# Reshaping a nanobody against a Mycobacterium marinum DUF6197 protein

A tryptophan juts from a strand of the target, a DUF6197 family protein from Mycobacterium marinum. With a second tryptophan, a phenylalanine and a proline, it forms a hydrophobic patch beside the helices that supply much of the remaining site. Every structure and outcome described here was predicted by a model, and none was measured in an experiment.

Target sequence: MSENTAADVLQALSLAREFLGRQPELPKGEAFKWINHWPCLCIVAAITAVSPTSRIRDGALDATRRALPRRFSRIEDYNDQATISEARELLQRAKDHALAVRVA

Starting nanobody: QVQLVESGGGLVQAGGSLRLSCTASGRTDGIALMAWFRQAPGKEREFLATVVGVGGLTYYMDSVKGRFTISRDKGKNTVYLQMDSLKPEDTAVYYCTALRYAPEPTPYWGQGTQVTVSS

Predicted complex (target, then binder):
């Protein structure tokens, strides 16, 4: 993975985390919900919305999947049990994992 | 600043079809999603459909699912709403919105286009 691609993945994770922080709740069982005049996105949809390319989206999703608690294998399953705060913490851990991979 | 211009509204008989267009201009980098809403006289504005992100993930309200199709021109900042099997109940002003994600999430709205479905 190039240095530019890794930086872009970190930026996508940061933007998704910020996006989730502005919505009133995390949709359950679906990727999108309109609440109180604001679009509410699930974790996967938020990463998708802020990723400029499929490669960056897939890198961010992979980092997020790797940061899941061990009892979860799919981001969607975690999403359906998570609060906004927990989803933001997951994305922060995903950023930390992606940054740590660059350490020699 | 993002400008949104809707077009394609008009008069149509029940059972007919219309295709709405919405083109975003200005600072269009970072648009996370585009969506269609409508507002009938005396009613609250109603979400209809949205397209999200690079993969074109779509979502629809149940009331229009199967009759309306949202799509996006990959090479343009244009979103379409294909409306088939139109009913008088679909009469409304149709609004386009875009949500730009950077530097911070910011919603933008068009001025709307009138759709009138006669019986």

Residues are numbered sequentially along each chain, not by an antibody scheme. Each variant was made from the working design, the best nanobody up to that point, and compared with it. All mutations were in the binder.

## L33W and Y59R

Should L33W and Y59R be adopted, the prediction ran, the target would be held more weakly. In CDR1, L33 had rested on target P39, while Y59 in CDR2 lay against target A31 and F32. The variant could not be placed reliably, so crowding by the tryptophan was only one possible explanation.

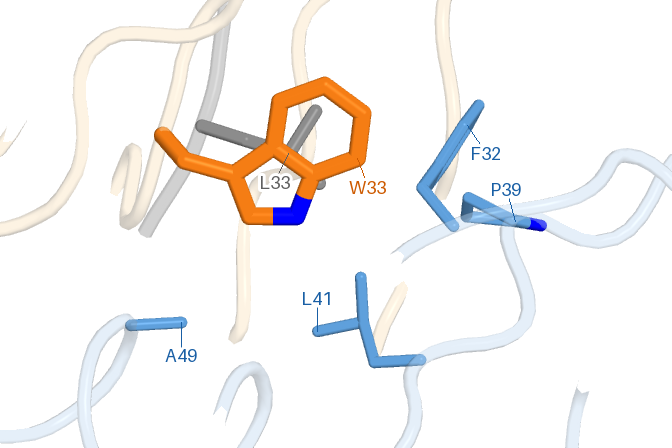
L33W is shown near target F32, P39, L41 and A49, with the old side chain gray, the new one orange and target residues blue. These views use one predicted model apiece and draw its polar contacts as dashes; the text goes by what most predictions agree on, which may be fewer bonds.

## V54L and Y101V

The computed verdict on V54L with Y101V was detrimental. V54 in CDR2 had met target P52 and T53, and Y101 in CDR3 had contacted target L15 and V50, hydrogen bonding to the latter's backbone. Valine lacks tyrosine's reach and hydroxyl, but no dependable pose emerged to show which mutation mattered.

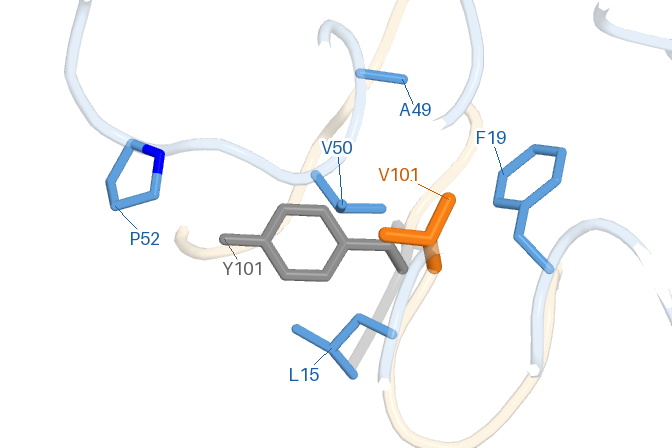
Y101V is laid onto the earlier design's pose, beside target L15, F19 and V50.

## L33F and Y101D

With L33F and Y101D in place, the modelled binder appeared to underperform the working design. Its position on the target was uncertain. Aspartate would bring a charge to the nonpolar target residues L15 and V50, and phenylalanine might fit poorly against target P39, but neither effect was isolated.

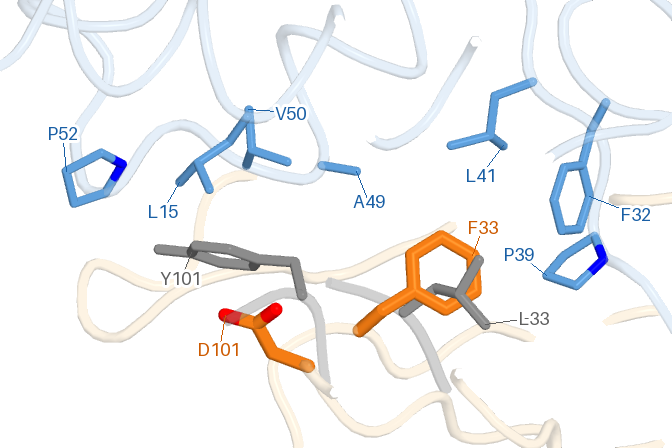
Y101D and L33F appear with target L15, F32, P39 and V50.

## V52I and L99F

There was reason to expect that V52I and L99F made binding stronger. In CDR2, I52 kept valine's contact with target A49 and also reached target F32. In CDR3, F99 stayed on target P39 and traded target F19 for W38. Fuller hydrophobic packing plausibly outweighed the loss of the hydrogen bond from binder Y101 to target V50. Both mutations entered the working design.

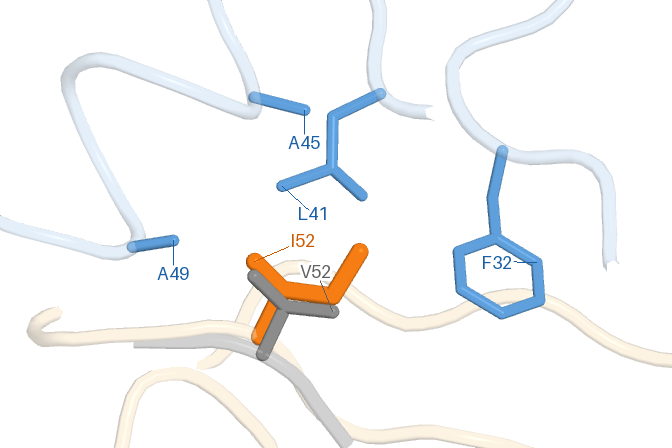
V52I is shown among target F32, L41, A45 and A49.

## G55P, T97R and F99S

Were G55P, T97R and F99S adopted, the predicted hold on the target would be far weaker. G55 in CDR2 had only grazed target R57, and T97 in CDR3 had no steady partner. Serine removed the ring lying on target W38 and P39, a likely cost, although proline or arginine could also have distorted the loops. No trustworthy pose was found.

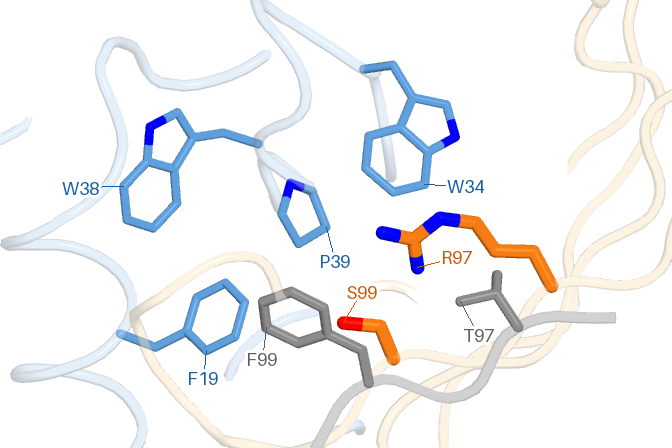
F99S and T97R appear with target F19, W34, W38 and P39.

## I31V, Y59R and F99Y

The variant carrying I31V, Y59R and F99Y was judged detrimental to predicted binding. CDR1 position 31 still brushed target A49, and R59 still met target F32. Y99 kept target P39 but exchanged target W38 for W34. Its hydroxyl may have suited this patch poorly, though the lost ring at binder position 59 was another candidate.

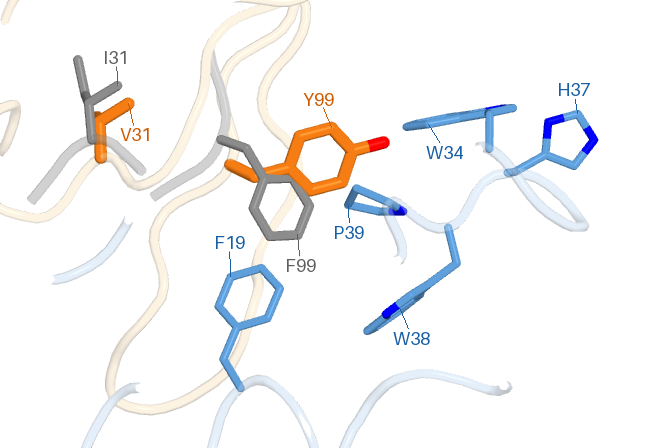
F99Y and I31V are shown with target W34, H37, W38 and P39.

## E104M

With E104M in place, the binder was predicted to match the working design. This CDR3 glutamate, initially salt-bridged to target R22, now only skimmed it. Methionine lay against the arginine instead, perhaps trading a weak charge attraction for equally modest packing. It was not kept.

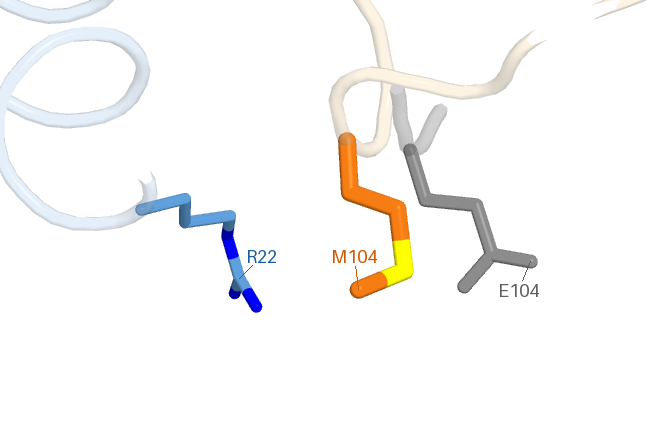
E104M is shown beside target R22.

## L57A

Binding was expected to be neither stronger nor weaker with L57A. In CDR2, L57 had made glancing contact with target A31 and A45, and alanine made no lasting contact. The leucine seemed to contribute little here, but it stayed.

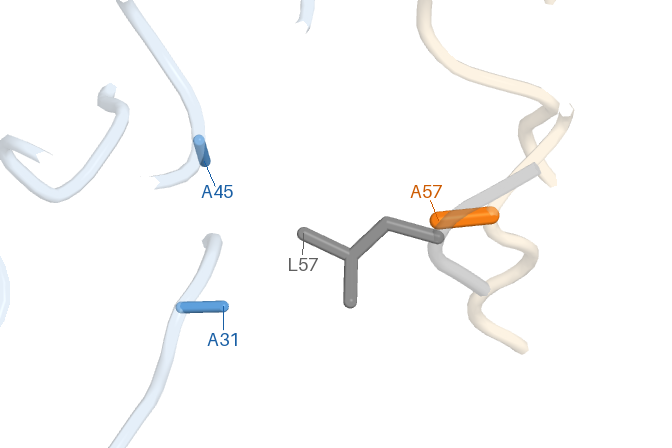
L57A appears near target A31 and A45.

## G53R, L57M and Y101M

Should G53R, L57M and Y101M be adopted, the modelled grip would be far weaker. G53 in CDR2 had sat at the edge of target T48 and A49, but arginine found no stable partner. M57 reached target T48, while M101 kept target F19 and V50 and lost L15. Giving up either the compact glycine or the aromatic ring could have been responsible.

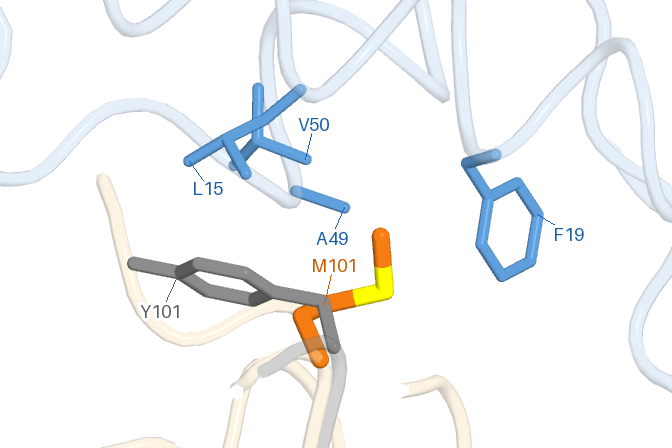
Y101M is shown with target L15, F19, A49 and V50.

## L57M

For L57M alone, the computed verdict was beneficial. Where leucine had hardly reached the target, methionine settled against its helical A45 and T48, probably helped by a longer, unbranched chain. This pointed to G53R, Y101M or both as the previous variant's problem. M57 joined the working design.

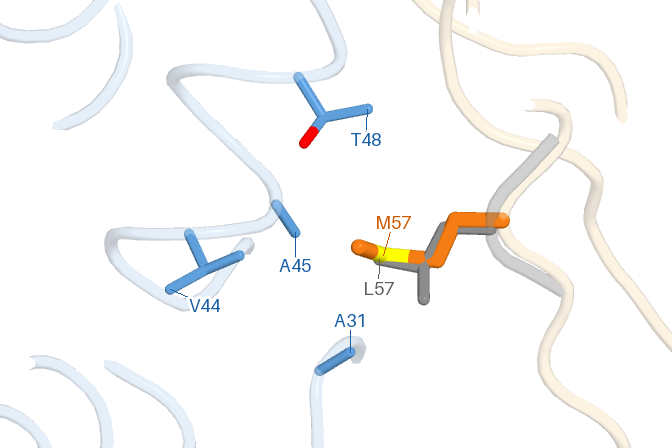
L57M appears with target A31, V44, A45 and T48.

## L33W and T50Q

With L33W and T50Q in place, the binder appeared to fall far below the working design in predicted affinity. Both L33 and the CDR2 residue T50 had pressed against target F32, with L33 also on target P39. The variant had no reliable placement. Every variant that enlarged position 33 had fared worse, suggesting limited room, although each carried a second mutation.

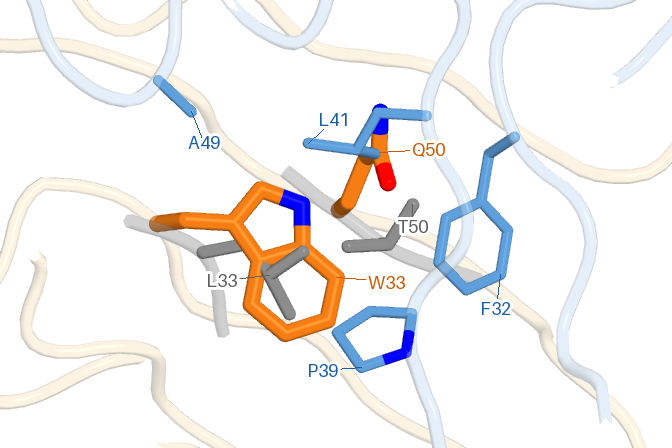
L33W and T50Q are shown with target F32, P39, L41 and A49.

## T50S and V54A

There was reason to expect weaker binding from T50S and V54A. V54 had covered target P52, T53 and R57, whereas alanine merely brushed target T48, S51 and P52. S50 stayed on target F32, but binder Y59 lost its packing and hydrogen bond with target E30 and picked up target A31.

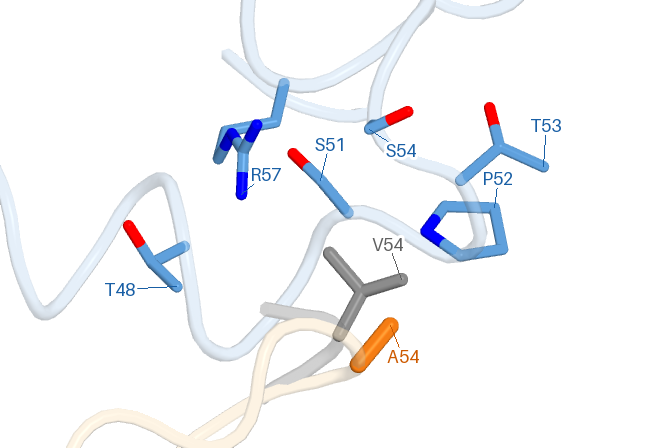
V54A appears with target T48, S51, P52, T53 and R57.

## E104M on the M57 background

Were E104M adopted now, the target would be held about equally tightly, by prediction. Methionine again made fuller contact with target R22, while the binder's framework W109 lost touch with target W34. The working design kept its glutamate.

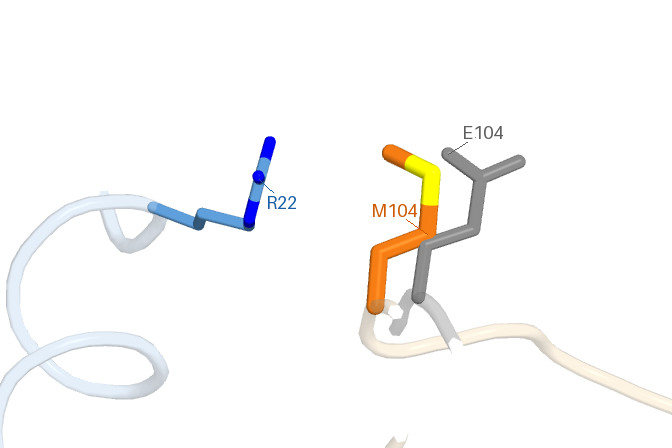
E104M is drawn next to target R22.

## T50S

Scored alone, T50S was detrimental to predicted binding. Serine still contacted target F32, yet binder Y59 again left target E30 for A31, losing its hydrogen bond. That shift therefore did not require V54A. Threonine's methyl group may have helped to position the tyrosine, a reminder to inspect a mutation's neighbours.

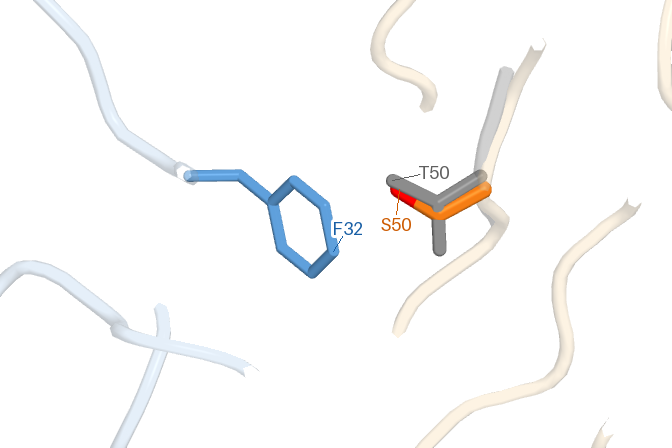
T50S is shown beside target F32.

## Y59F and Y101W

With Y59F and Y101W in place, the modelled binder appeared to equal the working design. F59 lay against target E30 and F32 without the hydrogen bond. W101 kept target F19 but exchanged L15 and V50 for E18 and R22. Either aromatic packing sufficed at both positions or opposing effects cancelled. Neither mutation was carried forward.

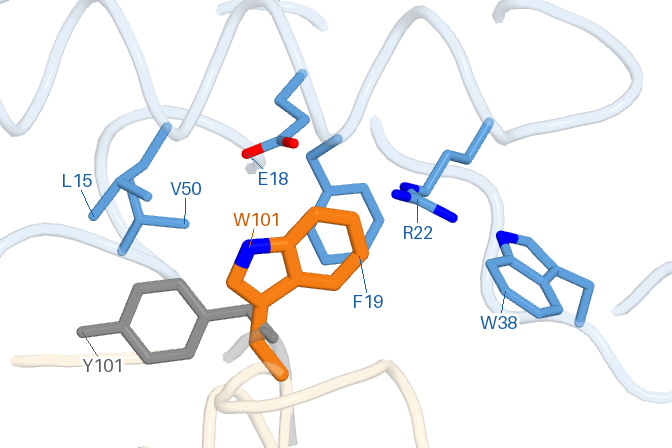
Y101W appears with target L15, E18, F19, R22 and V50.

## M57L, E104M and P105K

There was reason to expect that M57L, E104M and P105K together strengthened binding. The restored L57 kept target A45 but lost T48. In CDR3, P105 had rested on target R22 and W38, while lysine only grazed W38. M104, however, spread across target E18, F19 and R22. Elsewhere, binder L33 gained target L41, binder Y101 gained target A49, and binder P107 gained target W34.

Since E104M alone had twice been neutral, removing the proline may have let the loop seat the methionine more fully, though no variant isolated that effect. All three mutations were kept.

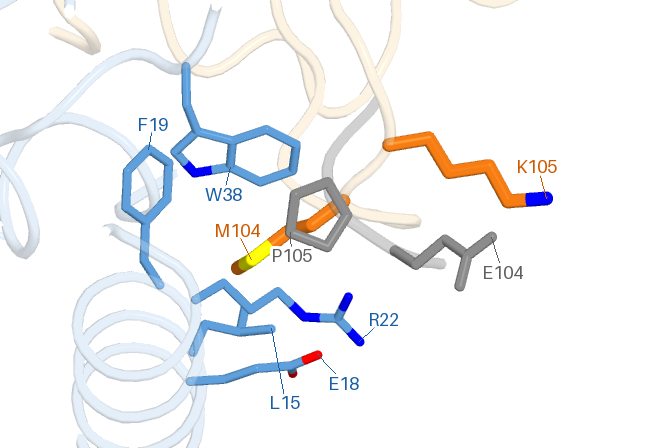
E104M and P105K are shown with target E18, F19, R22 and W38.

## The final design

The last variant was the best overall, with a confidently modelled interface and far better predicted binding than the start. It differed from the starting nanobody by V52I, L99F, E104M and P105K.

Final sequence: QVQLVESGGGLVQAGGSLRLSCTASGRTDGIALMAWFRQAPGKEREFLATVIGVGGLTYYMDSVKGRFTISRDKGKNTVYLQMDSLKPEDTAVYYCTAFRYAPMKTPYWGQGTQVTVSS

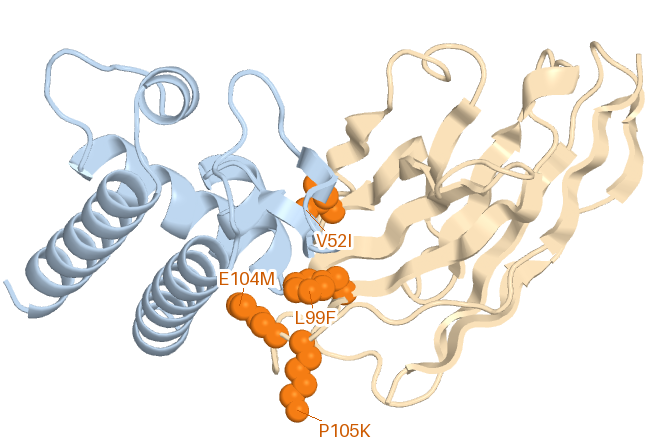
The whole final complex shows the target in pale blue and the binder in pale orange, with side chains that differ from the start as orange spheres.

## What this target wants from a binder

The predictions favored hydrophobic cover for the target's strands. Binder L33, F47, T50 and Y59 surrounded target F32, binder F37, P107 and W109 met target W34, and a phenylalanine at binder position 99 spanned target F19, W38 and P39.

Along the target's helices and adjoining loop, they favored isoleucine at binder position 52 against target A49, valine at 54 against target P52 to S54 and R57, and an aromatic ring at 101. Methionine at 104 suited target E18, F19 and R22 when accompanied by K105 and L57. Methionine at 57 helped by itself but was absent from the best combination.

The clearest thing to avoid was trimming binder T50 to serine. On weaker evidence from combined mutations, the predictions also disfavored aromatic bulk at binder position 33, arginine at 53 or 59, hydroxyl-bearing side chains at 99, and loss of the ring at 101.